User: The target is a YkgJ family cysteine cluster protein from a Planctomycetota bacterium, and the binder is a 93-residue minibinder. How does the starting design sit?
Target sequence: MNAPSPWFAAGLKFTCTQCGNCCTGAAGFTWLSEDEADALAAHLGLDGEAFRMRYTRLVWRDGQQKRTLIEKPGGDCVFFARGTGCTVYGQRPKQCRTWPFWGRIVASREDWHDSARECPGMNRGALHAADHIARTAADDGL
Starting binder: PRYRPSYRELREFFPTPEALERYRAGEERVLQALAAAGIAPYQLPPERMEELARFLRAQGLAEEAREYLRLYLRFQAGDDPDYQRWREELLRR

Co-folded model of the target and the binder:
Amino acid sequence: MNAPSPWFAAGLKFTCTQCGNCCTGAAGFTWLSEDEADALAAHLGLDGEAFRMRYTRLVWRDGQQKRTLIEKPGGDCVFFARGTGCTVYGQRPKQCRTWPFWGRIVASREDWHDSARECPGMNRGALHAADHIARTAADDGL
Amino acid sequence: PRYRPSYRELREFFPTPEALERYRAGEERVLQALAAAGIAPYQLPPERMEELARFLRAQGLAEEAREYLRLYLRFQAGDDPDYQRWREELLRR
Repeated sequence: MNAPSPWFAAGLKFTCTQCGNCCTGAAGFTWLSEDEADALAAHLGLDGEAFRMRYTRLVWRDGQQKRTLIEKPGGDCVFFARGTGCTVYGQRPKQCRTWPFWGRIVASREDWHDSARECPGMNRGALHAADHIARTAADDGL
Repeated sequence: PRYRPSYRELREFFPTPEALERYRAGEERVLQALAAAGIAPYQLPPERMEELARFLRAQGLAEEAREYLRLYLRFQAGDDPDYQRWREELLRR
């Protein structure tokens, strides 16, 4: 028996406009693997432990410690700068690279539509094929 | 983008569109006050929650602070046992 075609079978349009909406404001986590921490450290010319001490925090979640980026006062992501956007855009963690094709966002047309209210790049720009969206959602970094 | 409560999850806390819109406006004011004071909101241990609540009340943001901290304790504190008492008390209000 074949699985039903996903609601996004024709693909979805998205191109990031670097508006900053997802990097500012409300409480949230930017999950970071240890390999991603090393890559960011190298990109910034920092020792890996110095990077972790300066830019990350460990939190208890689901019975284990998980690493997240820290925030600036007021809640903005540590790597967000007004006027510039994400200052490490080319080295974003998987969670940020896979947006908006997270499993929970593409789970339904309604979930997609709700997220598009605050992300001006959704429903615009490059067309992403359904099989790419599905693979991305299966490994979104969350 | 940061991992946050989904729109569906927010409706659990704020079941009408009016309640959610009110929350978001209050959240903006809370975050502006924290920025002005040099406070990073997502990194406070439980013993500092009352201090944060007092600060925000002094800014005239008492109701906004209550809603912000309810959501913080539900989502950000997760299953951390040090926050369990605060989670239950704040969510009851």

Advisor: Its N-terminal loop does much of the work. Binder Pro1 packs against the target's Cys22, Cys96, Trp99 and Trp102. Binder Arg2 hydrogen-bonds to the backbone of target Thr24, Gly25, Ala26 and Gly75 and forms a salt bridge with target Glu71. Binder Tyr3 lies on target Phe29, Arg104 and Leu142. Helix 1 adds salt bridges, helix 2 meets target Gly25 and Ala26, and the loop around binder Tyr42 covers Ala27 and Glu71. These structures are computed, and so is every verdict on whether an edit strengthens, weakens or maintains binding; nothing here is measured, and real binding is unknown. The starting design is the first reference.

User: Take R2E with R8V. What happens?

Advisor: This variant is a much poorer predicted binder, so the reference stays. Arg2 pairs with target Glu71, and Arg8, on helix 1, with target Asp111. Neither replacement gets a reliable placement. A likely reason is charge: Glu2 would face the acidic Glu71, and Val8 cannot form a salt bridge. The two effects can't be separated.

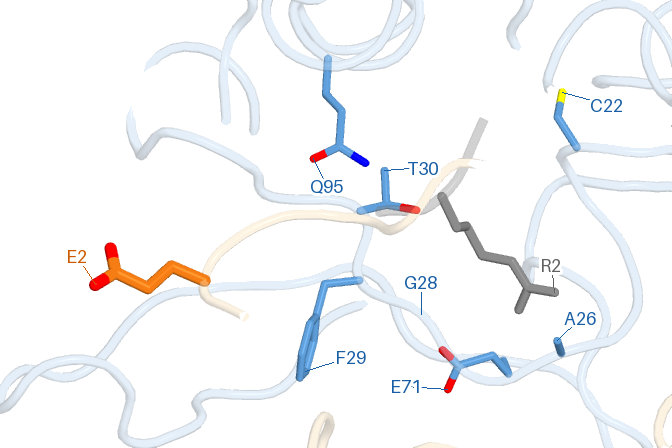
R2E laid onto the earlier design's pose, with the old side chain gray, the new one orange and target residues including Cys22, Phe29 and Glu71 blue. Each close-up shows one of several predicted models, with close polar atoms joined by dashes; the discussion ignores those that don't recur across predictions.

User: Y3Q, in the N-terminal loop, with M49L on helix 3?

Advisor: The pair is favored by the calculation and becomes the reference, carrying Gln3 and Leu49. Gln3 keeps the backbone pairing with target Phe29 and the packing on Phe29 and Leu142. It gives up Tyr3's contact with target Arg104 and gains a hydrogen bond to target Trp31. Residue 49 has no steady target contact before or after. The contacts don't show which edit helps.

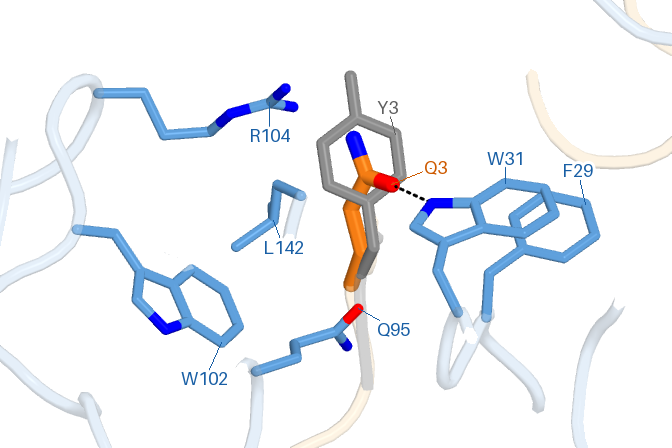
Y3Q, with target Phe29, Trp31, Arg104 and Leu142 among the residues drawn.

User: Now E64D and R74P, both on helix 4.

Advisor: A large predicted loss; the reference is unchanged. Neither Glu64 nor Arg74 steadily touches the target, yet neither new residue is placed with confidence. Proline fits poorly inside a helix, so R74P may disturb the neighboring Phe75 and Gln76, which do meet the target. That is an inference, since E64D came along too.

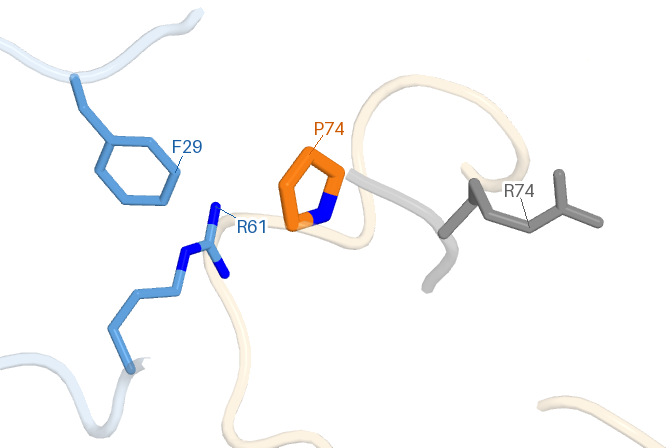
R74P laid onto the earlier design's pose, with target Phe29 and Arg61.

User: P41L with Q43E, on either side of Tyr42?

Advisor: Predicted binding is essentially unchanged, and the edits are not carried forward. Pro41 loses its packing on target Gly74 and Gly75 when it becomes Leu, and residue 43 loses its contact with target Val59 as Glu. Meanwhile binder Tyr42 picks up target Ile70, and Gln76 picks up Ala27. These gains may offset the losses.

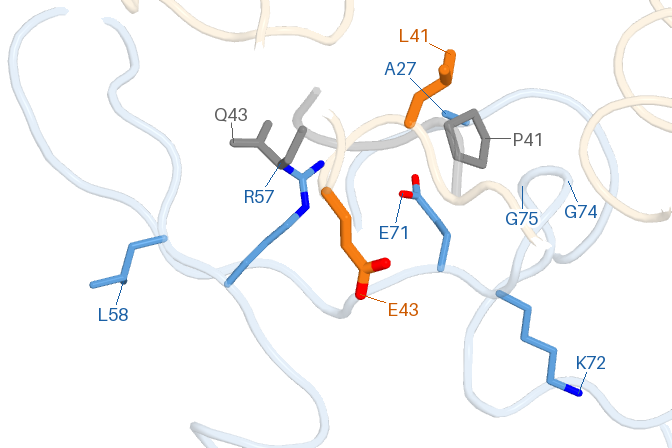
P41L and Q43E, with target Arg57, Glu71, Gly74 and Gly75 among the residues drawn.

User: What if Q3Y restores the tyrosine while L31N changes helix 2?

Advisor: This variant is predicted to bind more weakly, so Gln3 and Leu31 remain in the reference. Tyr3 trades the bond to target Trp31 for packing and a hydrogen bond with target Arg104. Leu31 packs on target Gly25, Ala26 and Gly74; Asn31 keeps only Gly74. Polar Asn probably suits this small, nonpolar surface less well, though the pair doesn't isolate it.

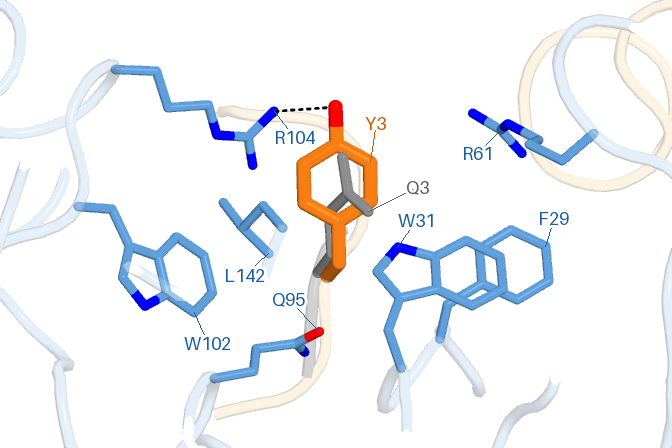
Q3Y, with target Phe29, Trp31, Arg104 and Leu142 among the residues drawn.

User: And Q3Y with D82A, in a loop after helix 4?

Advisor: The calculation predicts a gain, and the reference now carries Tyr3, Leu49 and Ala82. Tyr3 again packs on target Phe29, Arg104 and Leu142, while residue 82 has no steady target contact in either form. Since Q3Y also appears in the weaker variant with L31N, the partner edit seems to matter. Why D82A might help is not visible in the contacts.

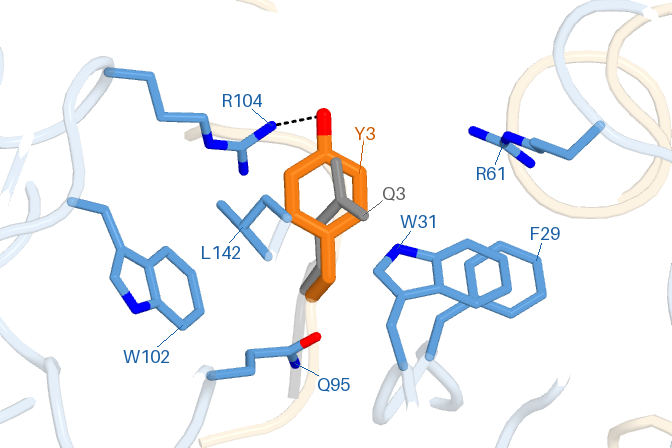
Q3Y, with target Phe29, Trp31, Arg104 and Leu142 among the residues drawn.

User: Try L31N on this reference, with A53R on helix 3.

Advisor: The edits are predicted to destabilize the complex strongly, and neither is kept. Leu31 now only grazes target Gly25; Asn31 lightly meets Gly25, Ala26 and Gly74. Residue 53 has no steady target contact either way. Elsewhere, binder Arg2 loses packing on target Glu71, and Ala35 and Ala40 lose target Pro73. Asn's polarity may count against it here, but its own contacts don't explain so large a drop.

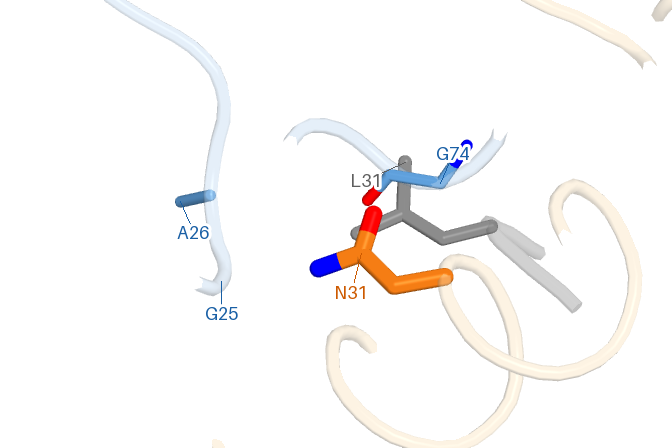
L31N, with target Gly25, Ala26 and Gly74.

User: Same L31N, but with Q84A on helix 5?

Advisor: Again a much poorer predicted binder, and the reference holds. Asn31 brushes target Ala26 and Gly74 instead of Gly25. Residue 84 touches nothing steadily before or after. Binder Arg2 once more loses its packing on target Glu71. With a different partner giving a similar result, suspicion falls on L31N, though it is never tested alone.

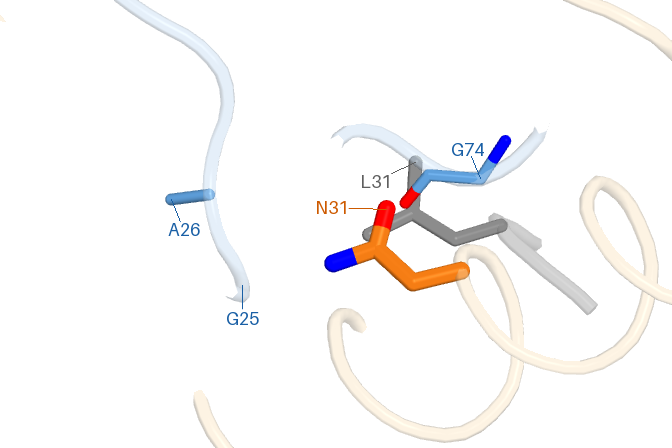
L31N in the variant with Q84A, with target Gly25, Ala26 and Gly74.

User: E27Y on helix 2 with Y42Q in the loop?

Advisor: Strongly disfavored by the calculation, leaving the reference as it was. Glu27 makes only a light contact with target Ala26, whereas Tyr42 packs on target Arg57, Ile70 and Glu71. Neither new side chain has a dependable position. Gln lacks the aromatic ring that covers this patch, a plausible cause, but E27Y could contribute.

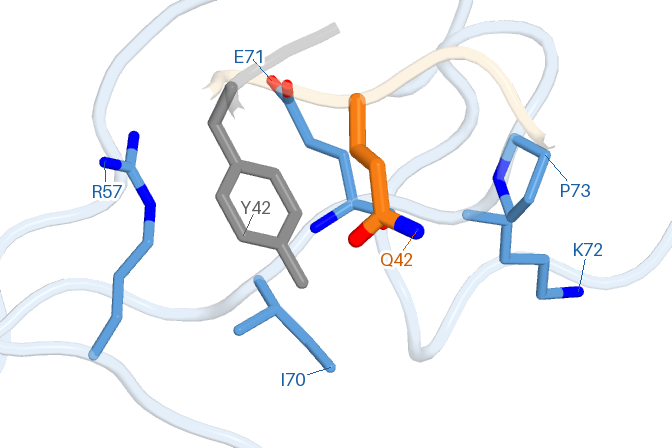
Y42Q laid onto the earlier design's pose, with target Arg57, Ile70 and Glu71 among the residues drawn.

User: S6L near helix 1, with R24K on helix 2?

Advisor: The variant is predicted to bind more weakly and is not adopted. Leu6 packs on target Arg104, which Ser6 merely grazes, and Lys24 lightly reaches target Glu118. But binder Arg2 loses packing on target Thr24 and Glu71, and Ala35 loses Pro73. Those losses may outweigh the local gains; which edit causes them is unclear.

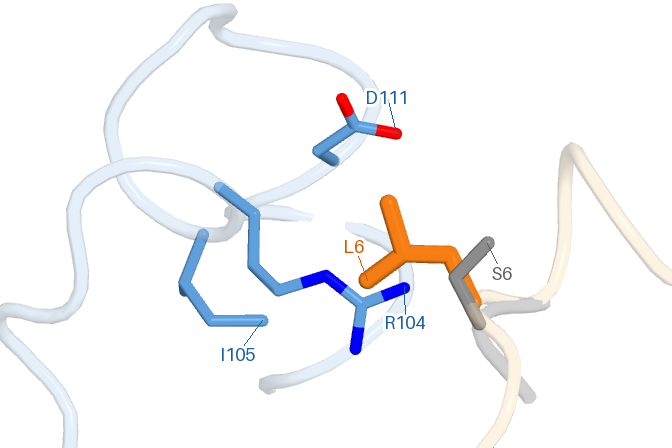
S6L, with target Arg104, Ile105 and Asp111.

User: R2Y, with A35L on helix 2?

Advisor: A large predicted loss, so Arg2 and Ala35 stay. Tyr2 keeps the backbone pairing with target Cys22, packs on Cys77 and hydrogen-bonds to the backbone of Gly75 and Cys77. It loses Arg2's salt bridge with target Glu71 and its hydrogen bonds to the backbone from Cys22 to Ala26. Leu35 shifts from target Pro73 to Gly74. Tyr's lack of positive charge probably hurts beside Glu71.

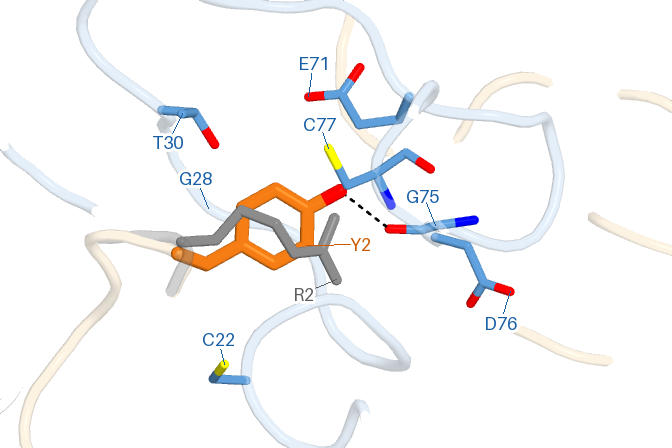
R2Y, with target Cys22, Glu71, Gly75 and Cys77 among the residues drawn.

User: Change both of the first two residues: P1D and R2L.

Advisor: The complex is predicted to be far less stable, and the reference remains. Pro1 packs on target Cys22, Cys96, Trp99 and Trp102; Arg2 holds Glu71 and several backbone groups. Neither Asp1 nor Leu2 is placed reliably. Asp brings charge to a largely nonpolar pocket, and Leu cannot replace Arg's salt bridge, so either could be responsible.

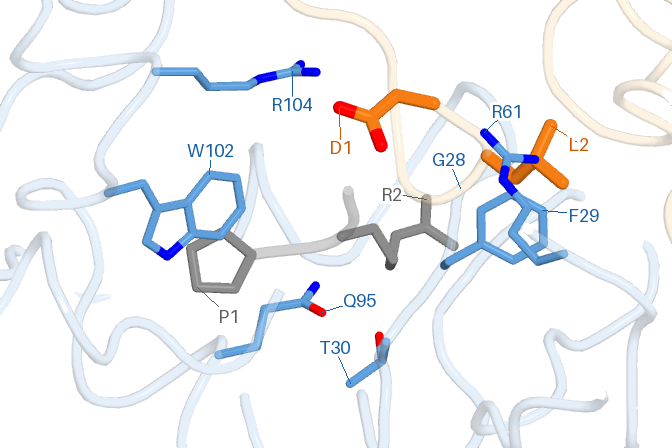
P1D and R2L laid onto the earlier design's pose, with target Phe29, Gln95 and Trp102 among the residues drawn.

User: Y42R with Q43E?

Advisor: This is a much weaker predicted binder, and nothing is carried forward. Arg42 gains a salt bridge with target Glu71 and a hydrogen bond to the backbone of Leu69, but loses Tyr42's packing on Ile70 and sits near the like-charged Arg57. That repulsion may be part of the cost. Glu43 only grazes Arg57, and Q43E was tolerated beside P41L in an earlier reference.

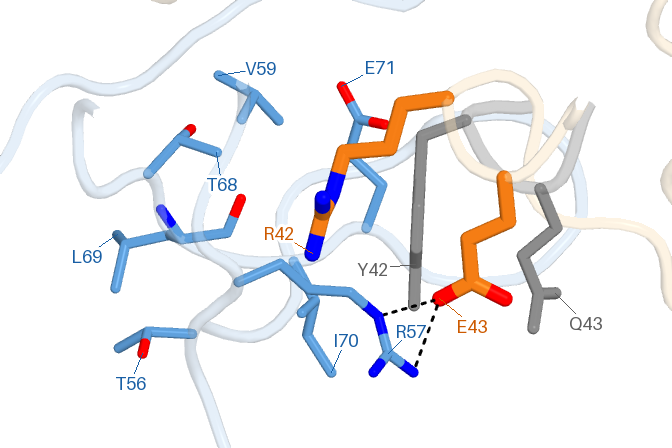
Y42R and Q43E, with target Arg57, Leu69, Ile70 and Glu71 among the residues drawn.

User: P1N with R2V?

Advisor: Heavily disfavored by the calculation; Pro1 and Arg2 are retained. Neither new residue finds a trustworthy position. Asn is more polar than the pocket around target Trp99 and Trp102 seems to want, and Val cannot make Arg2's salt bridge with Glu71. The edits remain entangled.

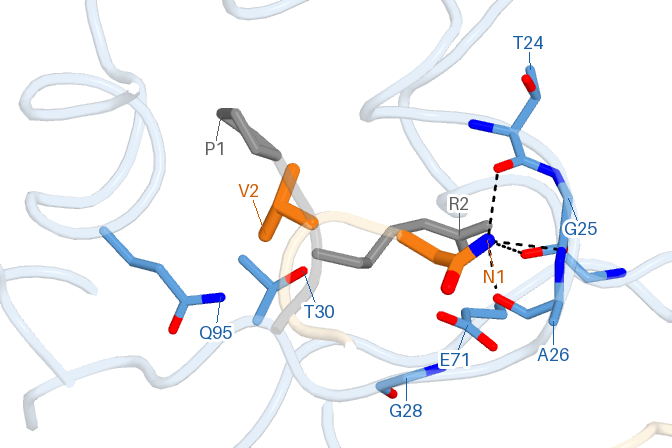
P1N and R2V, with target Thr24, Glu71, Gly75 and Gln95 among the residues drawn.

User: P1M, paired with Q76E at helix 4?

Advisor: Predicted binding falls sharply, so the reference stands. Met1 keeps target Cys22, Trp99, Trp102 and the backbone bond to Gln95, losing only Cys96. Glu76 gains a salt bridge with target Arg57 but loses Gln76's packing and hydrogen bond at Ala27. Binder Arg2 also loses packing on Phe29 and Glu71. These changes don't clearly explain the size of the drop.

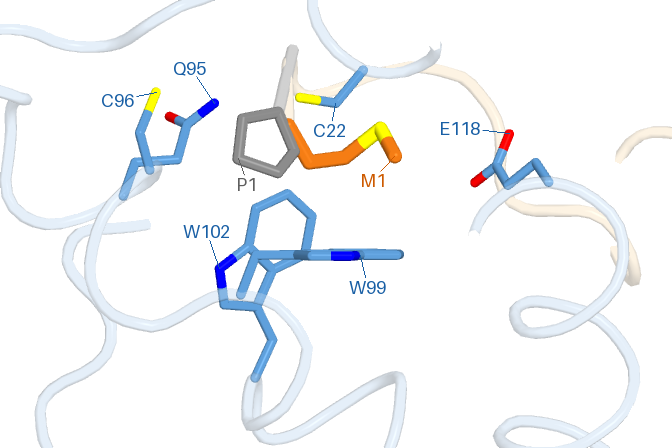
P1M, with target Cys22, Cys96, Trp99 and Trp102 among the residues drawn.

User: L31D with A82R?

Advisor: A much poorer predicted binder, and neither edit is kept. Asp31 lightly touches target Ala26 and Gly74, while Arg82 has no steady contact. Binder Arg2 loses its salt bridge with target Glu71. A charged Asp probably suits the nonpolar spot under Leu31 badly, but A82R may share the blame.

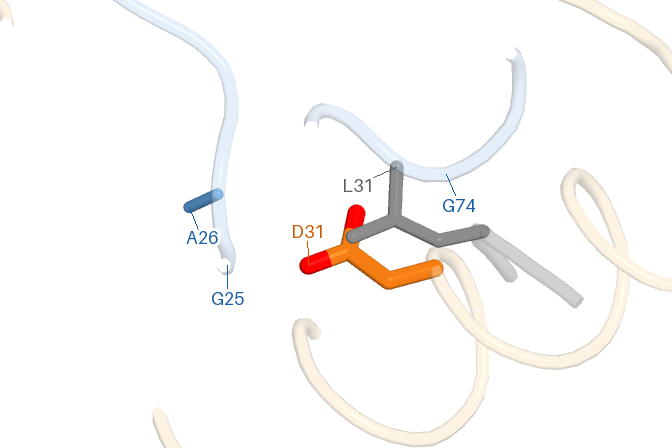
L31D, with target Gly25, Ala26 and Gly74.

User: Which design is the overall best, and how does it differ from the start?

Advisor: The reference carrying Tyr3, Leu49 and Ala82 is the overall best, predicted to bind much more tightly than the start. Tyr3 is the original residue restored, so the net edits are M49L and D82A. Neither side chain steadily touches the target, so the contacts don't explain the gain.
Final binder: PRYRPSYRELREFFPTPEALERYRAGEERVLQALAAAGIAPYQLPPERLEELARFLRAQGLAEEAREYLRLYLRFQAGDDPAYQRWREELLRR

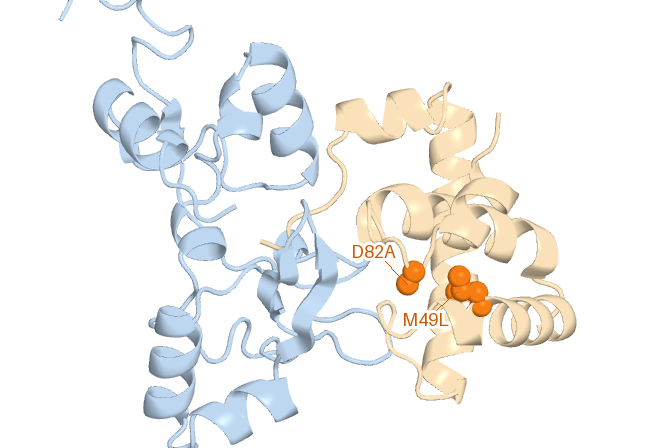
The whole final complex, target pale blue and binder pale orange, with side chains that differ from the start as orange spheres.

User: So what does this target want from a binder?

Advisor: The predictions favor a compact, nonpolar Pro1 among target Cys22, Cys96, Trp99 and Trp102; Asp, Asn and Met all appear in much weaker variants. At position 2 they favor a long, positive Arg that reaches Glu71 and nearby backbone; Glu, Tyr, Leu and Val all fare badly. Every one of these edits has a partner, so the individual costs stay uncertain.

Position 3 is more open: Tyr and Gln both occur in favored variants, each meeting Phe29 and Leu142. Leu31 looks preferable to Asn or Asp beside Gly25, Ala26 and Gly74. Aromatic Tyr42 looks preferable to Gln or Arg over Arg57, Ile70 and Glu71, even though Arg gains a salt bridge.

Avoid acidic residues near Glu71, polar or charged ones at positions 1 and 31, and, more tentatively, proline within helix 4. Don't judge an edit by its new contacts alone: several variants gain some and still lose predicted affinity, while the net edits in the best design touch nothing steadily.